The binder covers a mostly helical surface of a PPOX class F420-dependent oxidoreductase from Nocardia, where hydrophobic patches lie beside strands and loops that carry several basic residues. The binder is a 64-residue minibinder with three helices and a short C-terminal tail.

Target sequence: MMIPTPGGCAGRSSVVTVVVGCPPDREGLMAQQERRSVRIARATYRLTDLIRDRRAFDVADYPPTGRDFAGFGSTRQCLLITFRRSGAAMPSPMNFGIADGKIYMRTELGSAKVRRLRADPRVVLVPCDFRGKPKGAAVAALGRLLSEAEAAAADAVIAANWSAPMRMVERGLERASEQLDMPLAYLEFTPA

Starting binder sequence: MKLEKKSSEELAKMYFKRIASGKDDKLTKDIADRLIEIIETGKGFDKEIAKKTLIFLYEHNPND

A model of the two together, with the target as the first chain:
Amino acid sequence: MMIPTPGGCAGRSSVVTVVVGCPPDREGLMAQQERRSVRIARATYRLTDLIRDRRAFDVADYPPTGRDFAGFGSTRQCLLITFRRSGAAMPSPMNFGIADGKIYMRTELGSAKVRRLRADPRVVLVPCDFRGKPKGAAVAALGRLLSEAEAAAADAVIAANWSAPMRMVERGLERASEQLDMPLAYLEFTPA
Amino acid sequence: MKLEKKSSEELAKMYFKRIASGKDDKLTKDIADRLIEIIETGKGFDKEIAKKTLIFLYEHNPND
Repeated sequence: MMIPTPGGCAGRSSVVTVVVGCPPDREGLMAQQERRSVRIARATYRLTDLIRDRRAFDVADYPPTGRDFAGFGSTRQCLLITFRRSGAAMPSPMNFGIADGKIYMRTELGSAKVRRLRADPRVVLVPCDFRGKPKGAAVAALGRLLSEAEAAAADAVIAANWSAPMRMVERGLERASEQLDMPLAYLEFTPA
Repeated sequence: MKLEKKSSEELAKMYFKRIASGKDDKLTKDIADRLIEIIETGKGFDKEIAKKTLIFLYEHNPND
């Protein structure tokens, strides 16, 4: 979003008091977000690196032969495979929900997977277990970042795919995770 | 501290608080190891919450 919250707060006519209303300089904001991001990434990788199934990375073994998301109802997670500019496949095991033939997910707004999605909306989705082991036909899809107005409906669809124990504690975990101060993006995927 | 007596929900809350505070010390590592142990060898409700904690962290991971 570079639409201009104009970095320039003022013309010549009202200089000092207008500075109070200007956003922080871009370099300072990015440095702060970067430090927080490093802490969260390190903490996440400490838990995931020993558990994630290696077959999640073998995207060539899972060509997108599926035509819709009918096969995704049997799992609680799926792989979201986004691509770097190099073409390297980047698998992410994700909670998801299904409604009206589309898949919904949530993730950190400033994440690499969101940046990849903005650059190239083409993804592959694969039903998987919680470790990312593929459990069904892969589906090529197009991803879209949802507006703030669409977020609540998408969140409800995602939550509907949780088990009953997870629903019982979800509010407590969400409240605890607010300390991470990482704003969320909501994503919609349509079979391509 | 006796981590083996903590539920996965308690461990997750502790872990989130420590990452948010920048506390990357032995206790933070021990909490993560305990959550992994519950995922690998636990049962029932507690195991499912430990799994949820991992996926919740994954959703918040900016580098993936």

All structures and binding outcomes here are computed predictions, and none was measured. Each design is compared with the baseline, the best sequence up to that point. Mutations are always in the binder.

## Design 1

K51->E and Y58->F alter helix 3, where K51 rests on target F130 and Y58 on target T48, R52, S92 and P93. The design outperforms the start in silico and becomes the baseline. E51 keeps its contact, and F58 loses only target S92. The hydroxyl seems dispensable, and an acid may suit the basic surroundings, but the two effects cannot be separated.

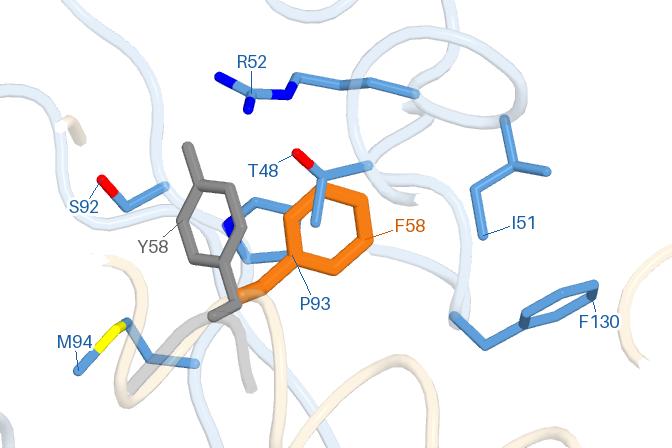
Y58->F, with the old side chain gray, the new one orange, and target residues including T48, R52 and P93 blue. Here and below, any dashes link polar atoms that lie close in one sampled model; the text goes by what most predictions agree on, which may be fewer bonds.

## Design 2

F56->I replaces a ring lying against target E170, L173, E174 and S177, while N63->Q alters a tail residue grazing target A41 and Y45. This pair underperforms in silico. Q63 settles against those two residues, but I56 retains only target L173, suggesting that it lacks the necessary reach.

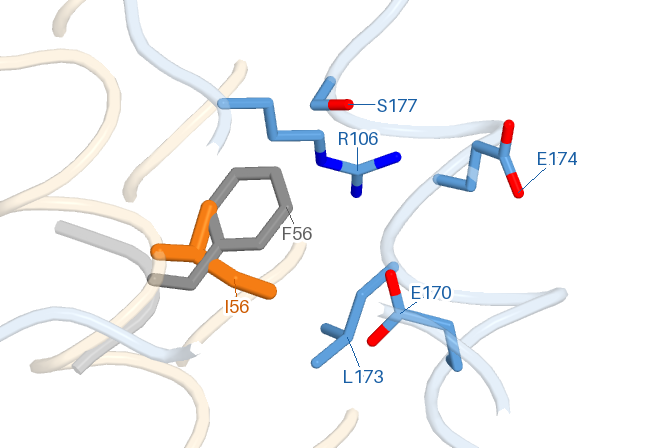
F56->I beside target E170, L173, E174 and S177.

## Design 3

H60->Q changes a residue skimming target R106 to E108, and N61->D changes one hydrogen-bonded to target T48 and the K113 backbone. In silico, the design underperforms by a wide margin. No reliable binding pose emerges, so disruption of the asparagine's bonds is only a possible cause.

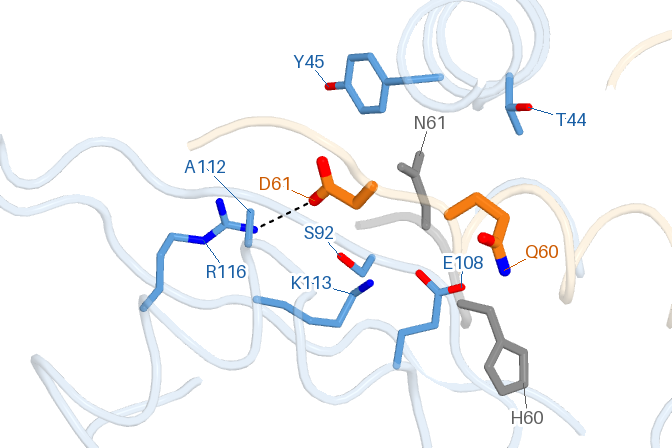
N61->D and H60->Q with target T44, E108 and K113.

## Design 4

D25->T alters a loop residue close to target R46, and I55->S shrinks a side chain nestled among target Q77, M94, N95 and F130. The baseline outperforms this variant in silico. T25 has no stable partner, and S55 only hydrogen-bonds to target N95, probably a poor exchange for the lost packing.

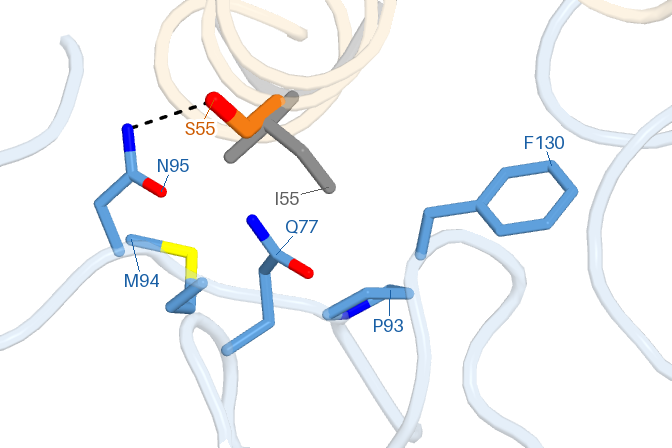
I55->S among target Q77, M94, N95 and F130.

## Design 5

F56->Q removes the ring beside target E170, L173, E174 and S177, and H60->F replaces the histidine loosely adjoining target R106 to E108. Together they underperform in silico. F60 fits against those residues and target M182 and L184, while Q56 touches only target M166 and L173. The losses at position 56 may outweigh the added packing.

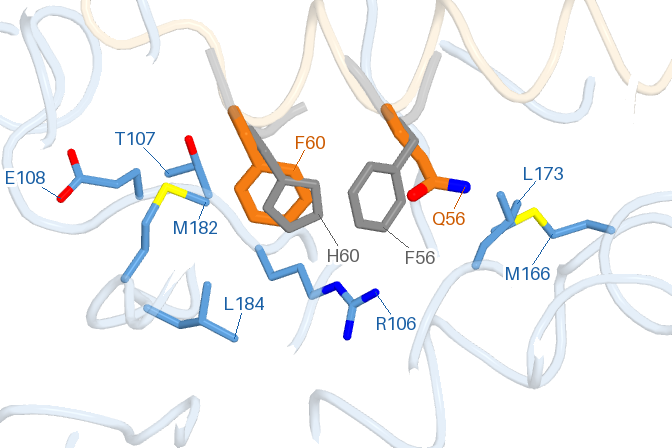
H60->F and F56->Q with target R106, M166, L173 and L184.

## Design 6

L57->M changes a contact with target L47, and D64->S removes the acid paired with target R52. The result underperforms the baseline in silico. M57 keeps its contact and S64 hydrogen-bonds to target K113, so the missing salt bridge is a plausible cost.

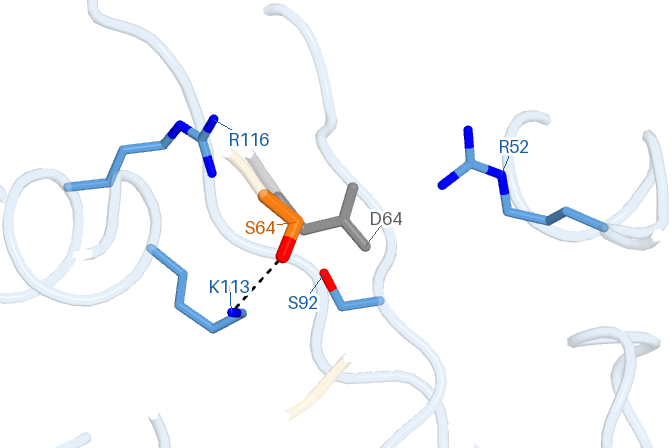
D64->S near target R52, K113 and R116.

## Design 7

L54->M affects packing against target I51 and F130, and F58->L removes the ring against target T48, R52 and P93. The design underperforms severely in silico. M54 loses target F130, L58 loses target R52, and binder N61 no longer bonds to target T48. Shape appears to matter here as well as hydrophobicity.

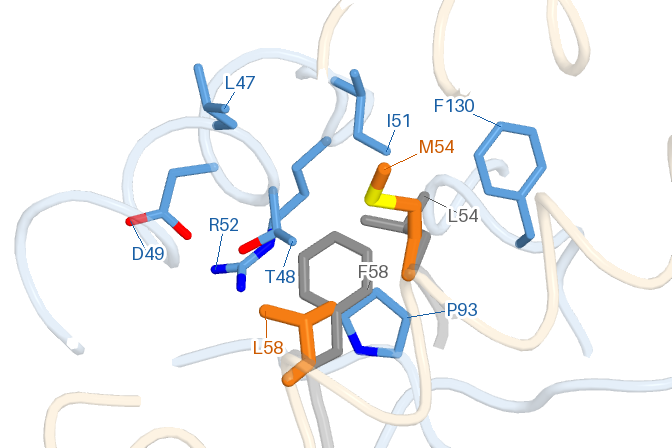
F58->L and L54->M with target T48, I51, R52 and F130.

## Design 8

E51->N neutralizes a residue on target F130, and F56->K replaces the ring along target E170, L173, E174 and S177. The combination outperforms the baseline in silico, and both mutations carry forward. N51 keeps its contact, while K56 retains target L173 and S177 and forms a salt bridge with target E170. Lysine plausibly supplies both reach and a complementary charge, despite nearby target R106, although its effect is not isolated.

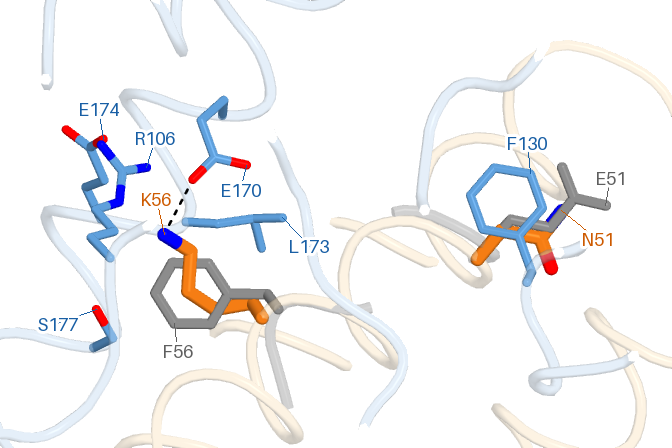
F56->K and E51->N with target R106, F130, E170 and L173.

## Design 9

D24->A trims a loop residue touching target R42, and N51->E restores the acid beside target F130. In silico, this design underperforms the new baseline heavily. A24 touches target A43, E51 has no stable contact, and binder Y15 loses its hydrogen bond to the target A43 backbone. Since E51 was tolerated earlier, removing the loop's acid near target arginines may be the larger cost.

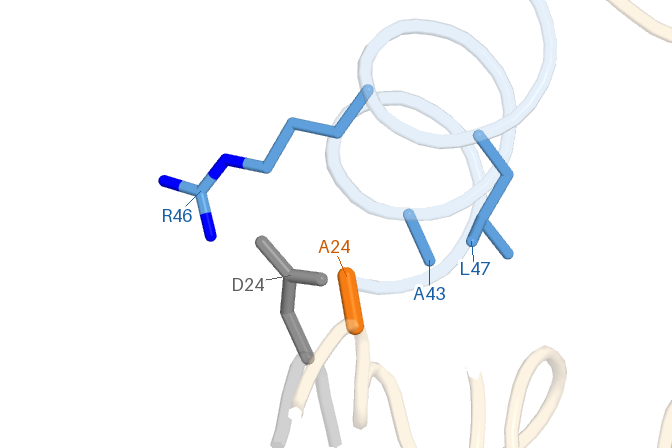
D24->A near target A43, R46 and L47, with the old binder overlaid on the new pose.

## Design 10

A32->Y enlarges a helix 2 residue against target R46 and L47, and N61->T replaces the asparagine bonded to target T48 and K113. The variant greatly underperforms in silico and cannot be placed reliably on the target. Crowding by tyrosine or loss of the asparagine's bonds could be responsible.

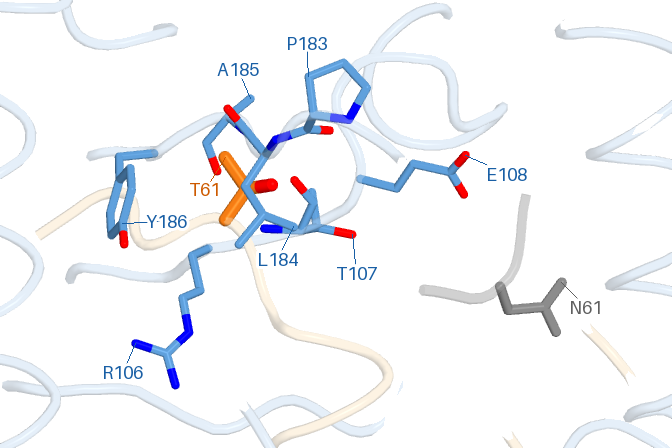
N61->T overlaid on the earlier design's pose, with target R106, E108 and L184.

## Design 11

A32->G removes the methyl against target R46 and L47. K52->Y replaces a lysine that bonds to target N95 and E170 and lies along W162, M166 and L173. The pair underperforms in silico. G32 only brushes target L47, while Y52 shifts to target S163, P165 and M166, probably without compensating for the lost salt bridge.

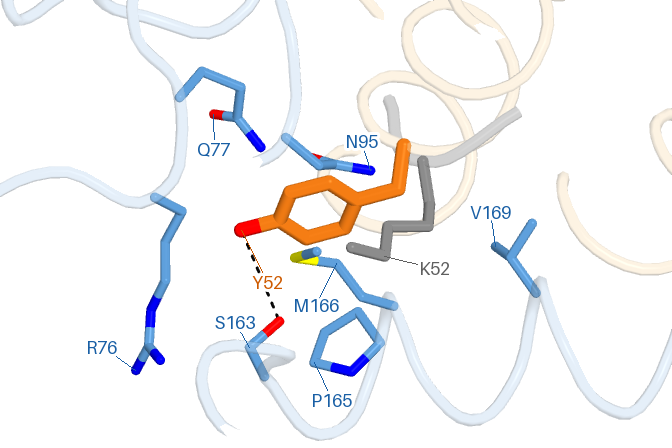
K52->Y near target N95, S163, P165 and M166.

## Design 12

A20->Q lengthens a helix 1 residue against target Q179 and L180, and D24->S alters the loop contact with target R42. The design underperforms its baseline in silico. Q20 keeps only target Q179, and S24 makes faint contacts. Binder Y15, F16 and I19 also lose interactions, suggesting that helix 1 sits less well.

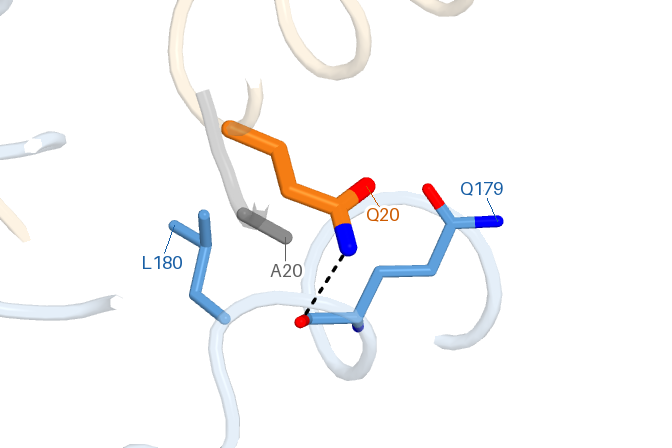
A20->Q beside target Q179 and L180.

## Design 13

A20->H changes the same alanine on target Q179 and L180, while F45->L removes a helix 3 ring covering target P165, M166 and V169. In silico, the baseline outperforms this combination. H20 moves to target D181, and L45 touches target P165 and M168. Either replacement may fit its original patch poorly.

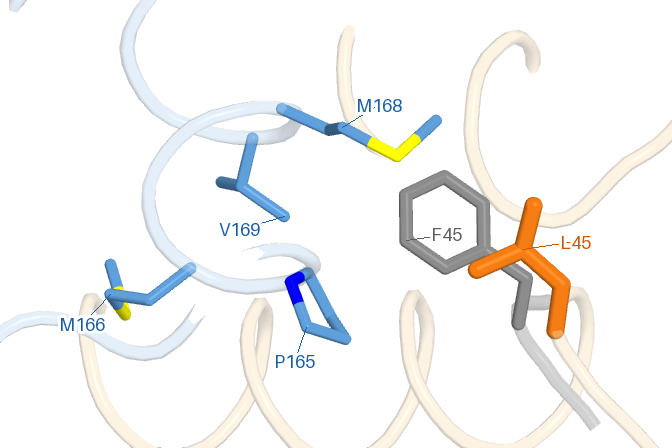
F45->L with target P165, M166, M168 and V169.

## Design 14

K23->R alters a loop residue grazing target A43, and I39->R replaces a helix 2 contact with target I51. The design underperforms sharply in silico. Binder R23 remains peripheral, while the arginine at position 39 reaches target F130 and approaches target R131. Repulsion between like charges may contribute.

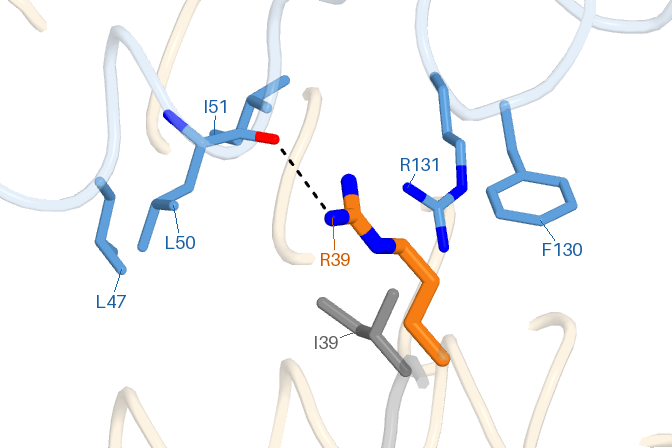
I39->R near target I51, F130 and R131.

## Design 15

I39->V shortens the residue on target I51, and N63->F replaces a tail residue only loosely touching target A41, A112 and R116. This design outperforms the baseline in silico and replaces it. V39 meets target F130, while F63 lies against target A41 and Y45 and bonds through its backbone to target R116. The ring plausibly covers an underused hydrophobic patch, although either mutation could drive the gain.

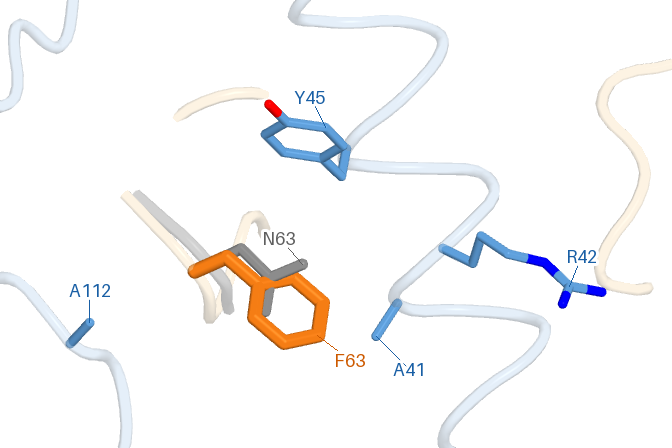
N63->F beside target A41, Y45 and A112.

## Design 16

S21->E changes a helix 1 residue with no stable target partner, and H60->R replaces a histidine now touching target L180 and bonded to its backbone. The pair underperforms markedly in silico. E21 stays unengaged, while R60 forms a salt bridge with target E108 and hydrogen bonds to target S177 and M182. These added contacts do not explain the decline.

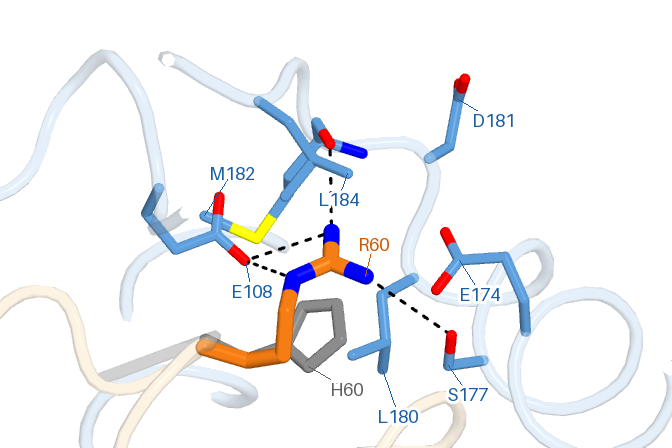
H60->R with target E108, S177, L180 and M182.

## Design 17

I19->V shortens a helix 1 residue spanning target L47 and L180, and H60->R again replaces the histidine at target L180. The baseline far outperforms this variant in silico. V19 touches only target I40, and R60 bonds to the backbone of target M182 instead of L180. The shared outcome of both R60 designs casts suspicion on arginine, although neither tests it alone.

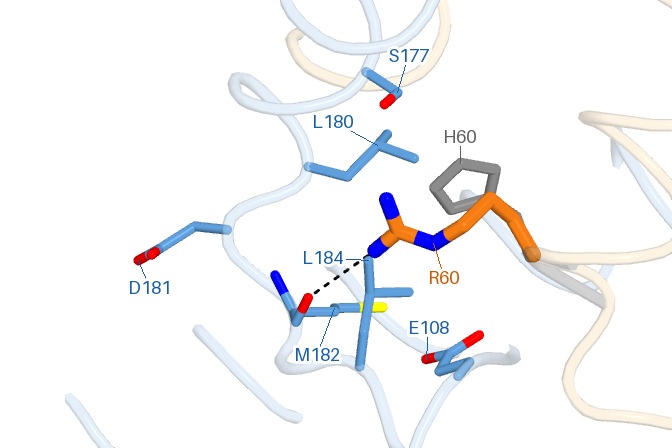
H60->R near target L180, M182 and L184.

## The resulting binder

Design 15 is the best overall. It carries I39->V, K51->N, F56->K, Y58->F and N63->F, far outperforms the start in silico, and has a confidently predicted interface.

Final binder sequence: MKLEKKSSEELAKMYFKRIASGKDDKLTKDIADRLIEIVETGKGFDKEIANKTLIKLFEHNPFD

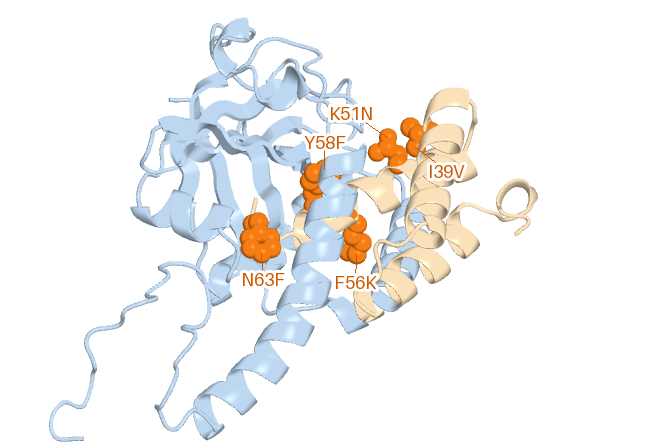
The final complex, with the target pale blue, the binder pale orange and side chains that differ from the start as orange spheres.

Because mutations come in pairs, preferences at single positions are inferences. The predictions favor an interface carried by helix 3 and the tail. Its hydrophobic anchors are binder F45 on target P165, M166 and V169, binder L54 and I55 around target F130, and binder F58 on target T48, R52 and P93. Lysines at binder positions 52 and 56 pair with target E170, and binder E59 pairs with target R106.

In the tail, the predictions favor histidine at 60, a hydrogen-bonding asparagine at 61, an aromatic ring at 63 against target Y45, and an acid at 64 for target R52. Elsewhere in the binder, they favor isoleucine at 19, alanine at 20 and 32, aspartate at 24 and a compact hydrophobic residue at 39. They disfavor arginine at 39 or 60, a small polar residue at 55, and side chains at 56 that fail to reach target E170.